The target is a TlpA family protein disulfide reductase from Sphingobacteriaceae. The site considered here combines a helix near its C-terminus with neighbouring loops and the N-terminal segment.

Target sequence: MDAIARLATPFTLKRYLTPGNTSITDYKGKVVLLTYWFPGCGPCRGEFPHFENVVRKFKGQALSYVGINIVSSQNDYVIPFMKSSGYSFTPLEDVKGRDKGNMDNRGAAPVNFLLDREGRVIFSDFRTDGDNEDELELMISTLLAGKK

The starting binder, a helical miniprotein of 93 residues: MSEELKEYYEEVKEVYKESTKIISKLEAQGNDDLAEGVFLILLAFIVKLMTMMKKEGVLDMEKYNYFAERLKALSHETLDEFVEDLFKEVDNA

Predicted structure:
Amino acid sequence: MDAIARLATPFTLKRYLTPGNTSITDYKGKVVLLTYWFPGCGPCRGEFPHFENVVRKFKGQALSYVGINIVSSQNDYVIPFMKSSGYSFTPLEDVKGRDKGNMDNRGAAPVNFLLDREGRVIFSDFRTDGDNEDELELMISTLLAGKK
Amino acid sequence: MSEELKEYYEEVKEVYKESTKIISKLEAQGNDDLAEGVFLILLAFIVKLMTMMKKEGVLDMEKYNYFAERLKALSHETLDEFVEDLFKEVDNA
Repeated sequence: MDAIARLATPFTLKRYLTPGNTSITDYKGKVVLLTYWFPGCGPCRGEFPHFENVVRKFKGQALSYVGINIVSSQNDYVIPFMKSSGYSFTPLEDVKGRDKGNMDNRGAAPVNFLLDREGRVIFSDFRTDGDNEDELELMISTLLAGKK
Repeated sequence: MSEELKEYYEEVKEVYKESTKIISKLEAQGNDDLAEGVFLILLAFIVKLMTMMKKEGVLDMEKYNYFAERLKALSHETLDEFVEDLFKEVDNA
């Protein structure tokens, strides 16, 4: 019953770093590491170095790393944060109306998801720190290997 | 091992049993995309089980790495052997 390989809630969100929008369908064929965050989120900033350590191992592979800012009042801090940190995720602006069924962050951060190449939510409710970077690596590797 | 791990292990056993039935049915119907989705969800349960096993010492680092490498190369054909080996580690703990 609880086969929850369901499609992620569709989004089309504005990019901070370059003009235009990004749609979830732009990631078809790629594994997506998706984090809901905001510049003032201390726990988010605790995870980002570990995400970087892991994501770097997949450079050149079909992995996209995306961060959605959930606090609109902090929009002006996103670009400065990305410039000062050098972190590699693509920041996107939050869009109201996200489906609470499968990508519901409930106004909280951090909330992390891994989407497979078809945009299905495969991993959710995970955190990453220095003790479990290998677990995140395994999750990503598993999705990149695809169907066996 | 903790009660949390024991309870989750029982859940993973049920998920494995049901997932293999569903995958077989979907593949027989030519619905390979949905079968792939079910297979990936099963792998997600297995990854979480392995994570808990490592944290609680049921798998040391060497054994965790052994199973992790096998998981990365897993296919429908090798799934049952993998699961049997992994479950023995819990059963023998």

The binder's second helix lies across the site, meeting target loop residues such as Ala5, Ile122 and Phe123 and reaching the acidic Asp134 and Glu135 on the target helix. The binder's third helix rests against target Leu138 and Ser141. All structures and binding outcomes described here are computed, and none has been measured. Each round edits the best design so far, called the baseline, and is compared with it.

## Round 1: Ile41→Val

Binder Ile41, in the second helix, lies against target Ala5 and Ile122. Ile41→Val is expected to leave binding about as it is. Valine, one carbon smaller, keeps the contact with target Ala5 but loses Ile122, which suggests that this particular contact contributes little. The baseline keeps isoleucine.

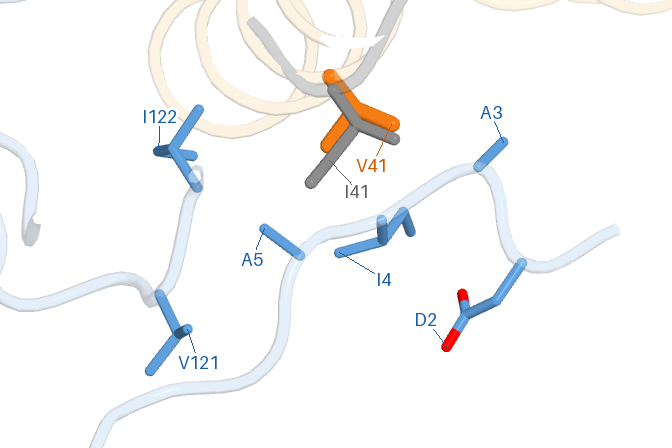
Ile41→Val, with the old side chain in gray, the new one in orange, and target residues, including Ala5 and Ile122, in blue. These views use one predicted model apiece and draw its polar contacts as dashes; the text goes by what most predictions agree on, which may be fewer bonds.

## Round 2: Lys48→Arg

Binder Lys48, in the second helix, has no lasting contact with the target. For binding, Lys48→Arg is predicted to be beneficial. Arginine keeps the positive charge and offers more hydrogen-bond donors, but it finds no steady partner in this model either, so the contacts do not explain the gain. The edit joins the baseline.

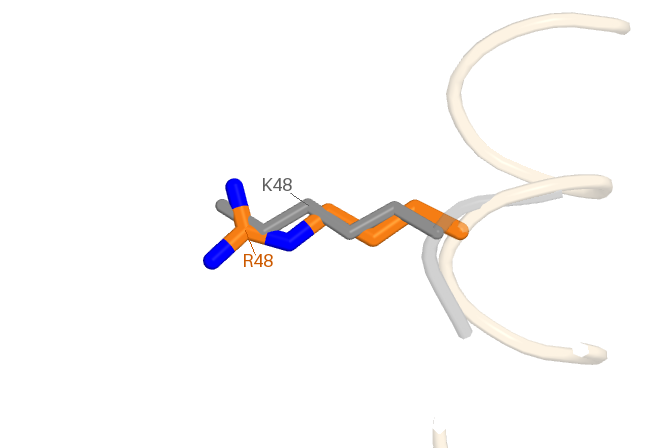
Lys48→Arg, with no target residue near enough to be drawn.

## Round 3: Leu71→Phe

Binder Leu71, in the third helix, just grazes target Leu138 and Thr142. After Leu71→Phe, the binder is predicted to hold the target far more loosely than the baseline does. The ring presses against both target residues, and binder Lys72 now meets target Leu138, while binder Tyr64 loses it. The extra bulk probably disturbs the seating of the third helix. Leucine stays.

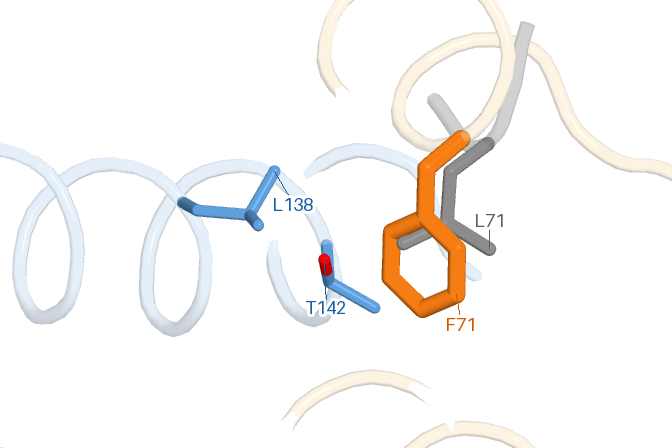
Leu71→Phe beside target Leu138 and Thr142.

## Round 4: Val47→Ala

Binder Val47, in the second helix, sits against the hydrophobic target residues Phe123 and Leu138. Compared with the baseline, the computed outcome of Val47→Ala is flat. Alanine reaches only target Leu138, and binder Val15 and Leu43 lose target Met1 and Thr142, respectively. New interactions may compensate: binder Leu40 meets target Leu143, and binder Arg48 forms a salt bridge with target Glu135. The edit is not kept.

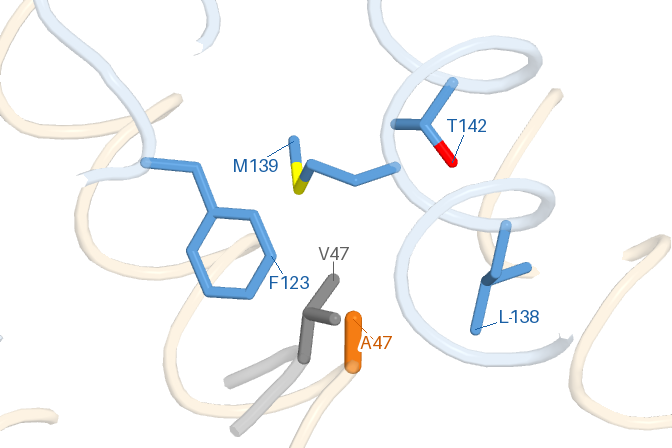
Val47→Ala among target Phe123, Leu138, Met139 and Thr142.

## Round 5: Lys54→Ile

Binder Lys54, in the second helix, forms salt bridges with target Asp134 and Glu135. Lys54→Ile is a large predicted loss for binding. Isoleucine makes no stable target contact, binder Val47 trades target Phe123 for Met139, and binder Tyr64 loses target Leu138. The likely cause is that a short, uncharged side chain cannot pair with the two carboxylates. Lysine stays.

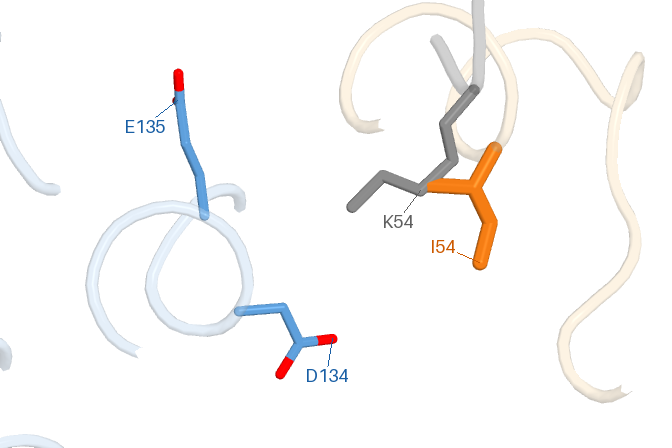
Lys54→Ile beside target Asp134 and Glu135.

## Round 6: Asp32→Tyr/Phe45→Asn

In the binder's second helix, Asp32 has no regular partner on the target, while Phe45 leans on target Met1. Asp32→Tyr/Phe45→Asn is expected to leave binding essentially unchanged. Neither new residue keeps in touch with the target. The ring's contact with target Met1 seems dispensable, although the two edits could be offsetting each other. Neither is carried forward.

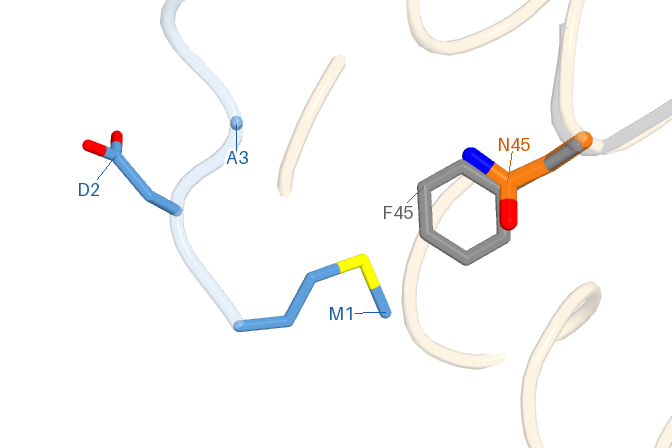
Phe45→Asn near target Met1, Asp2 and Ala3.

## Round 7: Met50→Phe

Binder Met50, in the second helix, only brushes target Leu138. For binding, Met50→Phe is predicted to be inconsequential. The ring and binder Lys72 gain contact with target Leu138 as binder Val47 and Tyr64 lose it. Binder Tyr64 also gains a hydrogen bond to target Asp134, and binder Lys72 a salt bridge with target Glu137. The gains and losses appear to cancel, and the baseline keeps methionine.

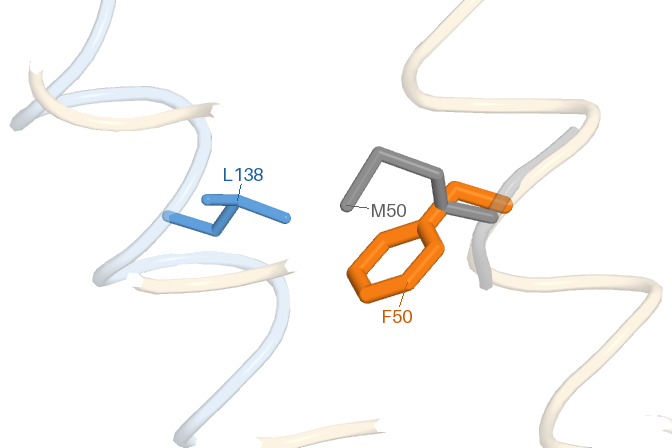
Met50→Phe beside target Leu138.

## Round 8: Ala68→Tyr

Binder Ala68, in the third helix, sets its methyl group against target Leu138. After Ala68→Tyr, the modelled binder holds the target much more loosely than the baseline does. Tyrosine still touches target Leu138 and adds a hydrogen bond to target Glu137, so the contacts alone do not account for the loss. A plausible reason is that the helices approach too closely here to accommodate a ring comfortably. Alanine stays.

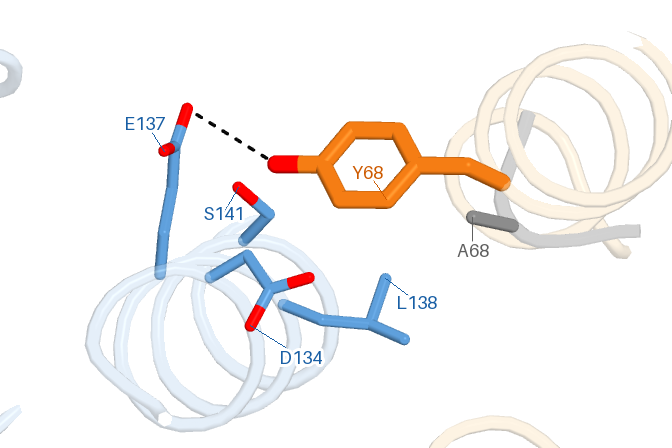
Ala68→Tyr with target Asp134, Glu137, Leu138 and Ser141.

## Round 9: Val15→Arg/Ala68→Leu

Binder Val15, in the first helix, contacts target Met1, and binder Ala68 contacts target Leu138. Against the baseline, the computed outcome of Val15→Arg/Ala68→Leu is strongly negative for binding. Arginine merely skims the target's first three residues, while leucine remains on target Leu138. Binder Val47 gains target Thr142, and binder Lys72 loses target Ser141. Crowding at binder position 68 would agree with round 8, but the arginine may also contribute. Both edits are dropped.

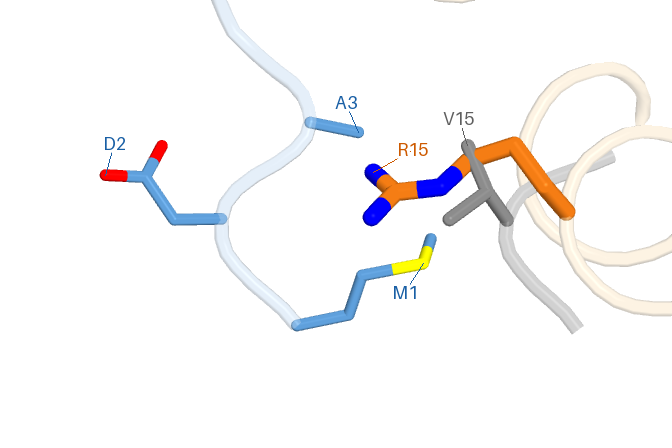
Val15→Arg near target Met1, Asp2 and Ala3.

## Round 10: Glu14→Lys/Glu36→Tyr

Binder Glu14, in the first helix, makes no consistent target contact. Binder Glu36, in the second, lightly touches target Arg120, Gly146 and Lys147. Glu14→Lys/Glu36→Tyr is a predicted gain for binding.

The lysine has no steady partner, and the tyrosine only grazes target Arg120 and Gly146. Elsewhere, binder Val47 exchanges target Phe123 for Glu135 and Met139, and binder Arg48 meets target Glu135. Binder Ile41 and Leu43 lose target Ile122 and Thr142, respectively. Making the acidic binder less negative may ease its approach to the acidic target helix, but neither edit can be credited alone. Both enter the baseline.

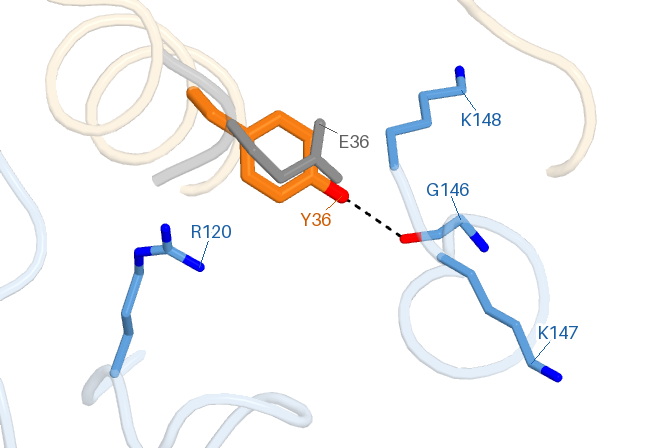
Glu36→Tyr with target Arg120, Gly146, Lys147 and Lys148.

## Round 11: Tyr36→Phe/Leu71→Phe

Binder Tyr36 brushes target Arg120 and Gly146, and binder Leu71 now rests on target Leu138 and Thr142. Tyr36→Phe/Leu71→Phe is expected to weaken binding greatly. The modelled complex is too uncertain for its contacts to be read. Phenylalanine at binder position 71 is the likelier cause, given round 3, although removing the tyrosine hydroxyl is not tested separately. The baseline is unchanged.

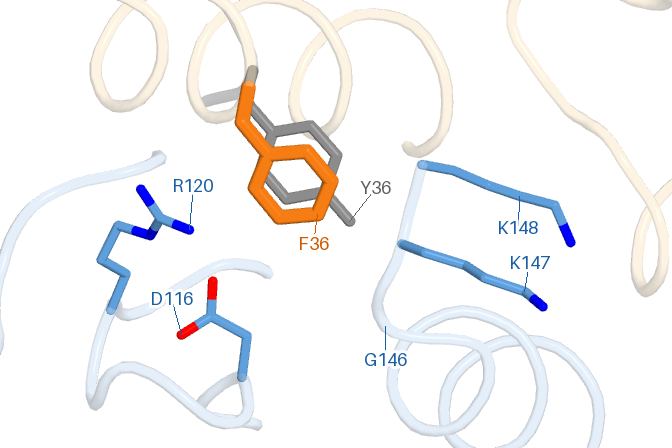
Tyr36→Phe with target residues including Asp116, Arg120 and Lys147.

## Round 12: Val38→Ala

Binder Val38, in the second helix, lies against target Ile4. For binding, Val38→Ala is predicted to be beneficial. Alanine only skims target Ala3, Ile4 and Ala5, but binder Ile22 now meets target Ile4, binder Tyr36 settles on target Arg120, and binder Leu40 reaches target Ala5. The smaller side chain probably lets the target's N-terminal segment sit closer, and alanine also favors a helix more than valine does. The edit is carried forward.

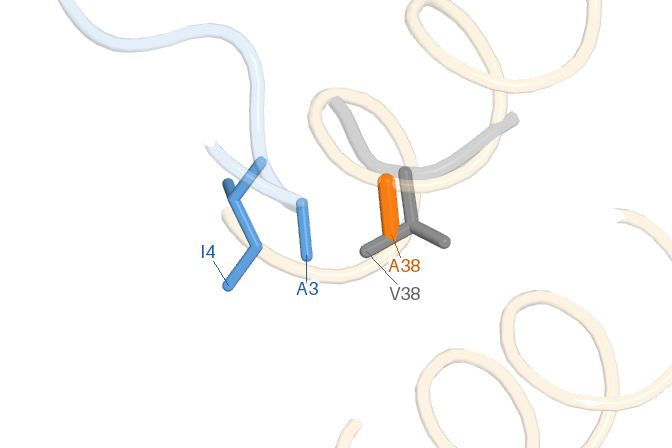
Val38→Ala beside target Ala3 and Ile4.

## Round 13: Val47→Asp/Lys54→His

Binder Val47 contacts target Glu135, Leu138 and Met139, and binder Lys54 forms a salt bridge with target Asp134. After Val47→Asp/Lys54→His, the binder is predicted to hold the target far more loosely than the baseline does. No reliable bound arrangement emerges, so any explanation rests on chemistry. Aspartate would bring a negative charge to a hydrophobic patch beside a glutamate, and histidine, mostly uncharged at neutral pH, would be a poor salt-bridge partner. Either could be responsible, and neither is kept.

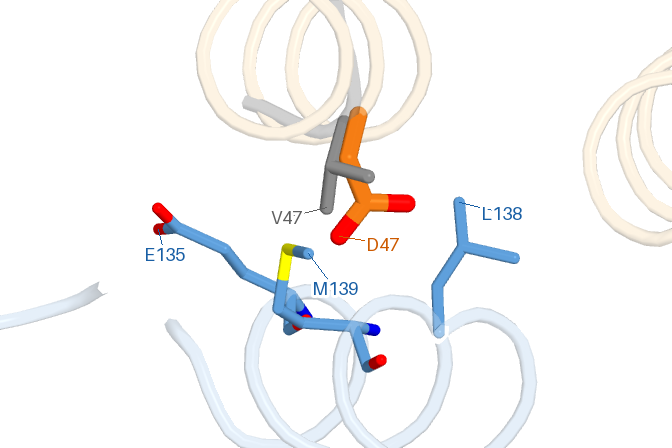
Val47→Asp, laid onto the baseline's pose, with target Glu135, Leu138 and Met139.

## Round 14: Leu26→Met

Binder Leu26, in the first helix, makes glancing contact with target Ile4. Relative to the baseline, the computed outcome of Leu26→Met is flat. Methionine has no persistent target contact, which suggests that this position is peripheral to the interface. Leucine stays.

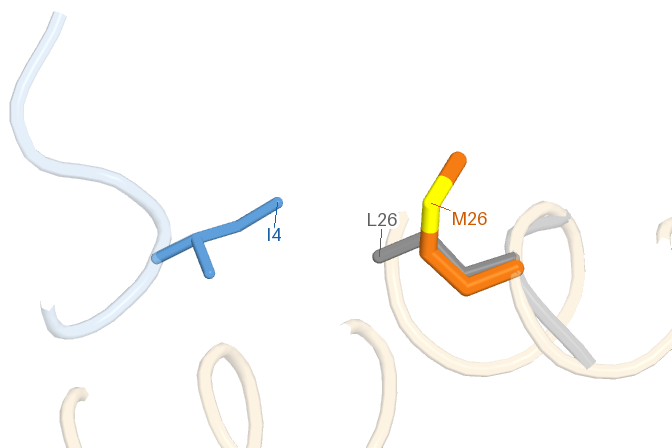
Leu26→Met near target Ile4.

## Round 15: Leu40→Ala

Binder Leu40, in the second helix, nestles among target Ala5, Asp116, Arg120 and Ile122. Leu40→Ala is a predicted loss for binding. Alanine scarcely reaches target Ala5 and Ile122, and binder Leu43 loses target Thr142. Removing three carbons probably leaves a gap against the target loops. The baseline keeps leucine.

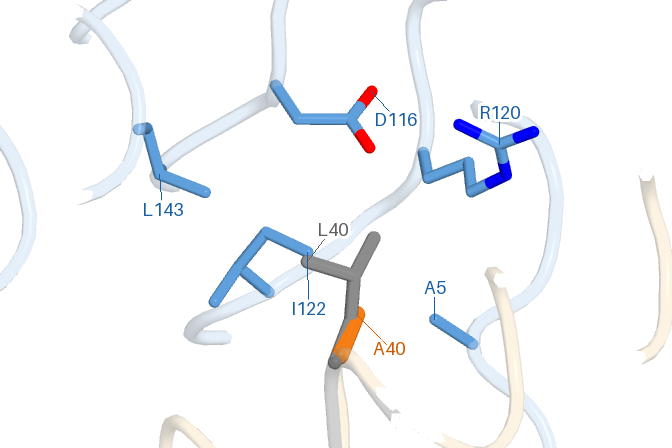
Leu40→Ala among target Ala5, Asp116, Arg120, Ile122 and Leu143.

## The resulting design

The best design is the baseline set in round 12, which carries Glu14→Lys/Glu36→Tyr/Val38→Ala/Lys48→Arg. It is predicted to bind far better than the starting design, and its interface is modelled with confidence.

Final sequence: MSEELKEYYEEVKKVYKESTKIISKLEAQGNDDLAYGAFLILLAFIVRLMTMMKKEGVLDMEKYNYFAERLKALSHETLDEFVEDLFKEVDNA

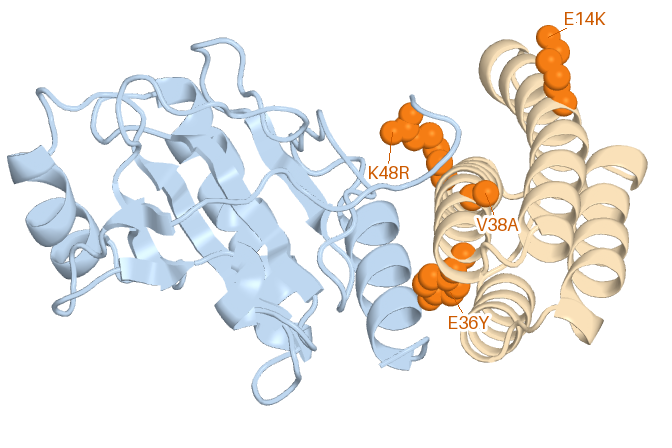
The whole final complex, with the target in pale blue, the binder in pale orange, and side chains that differ from the start as orange spheres.

The predictions favor a binder whose second helix lays hydrophobic side chains across the site and presents positive charge to its acidic end. Binder Leu40 supplies the bulk that fills the space among the target loops, while binder Ile41 and Val47 cover neighbouring surface and each tolerate a smaller nonpolar residue. Binder Lys54 pairs with target Asp134, and in the final model binder Arg48 pairs with target Glu135. Lysine at binder position 14 and tyrosine at 36 are favored together over the original glutamates.

Elsewhere, modest size is preferred: alanine at binder position 38 beside the target's N-terminal segment, and alanine at 68 and leucine at 71 against target Leu138. The predictions argue against aromatic rings at those two third-helix positions, against trimming binder Leu40 to alanine, and against removing the charge of binder Lys54. With less certainty, they also disfavor an acidic residue at binder position 47.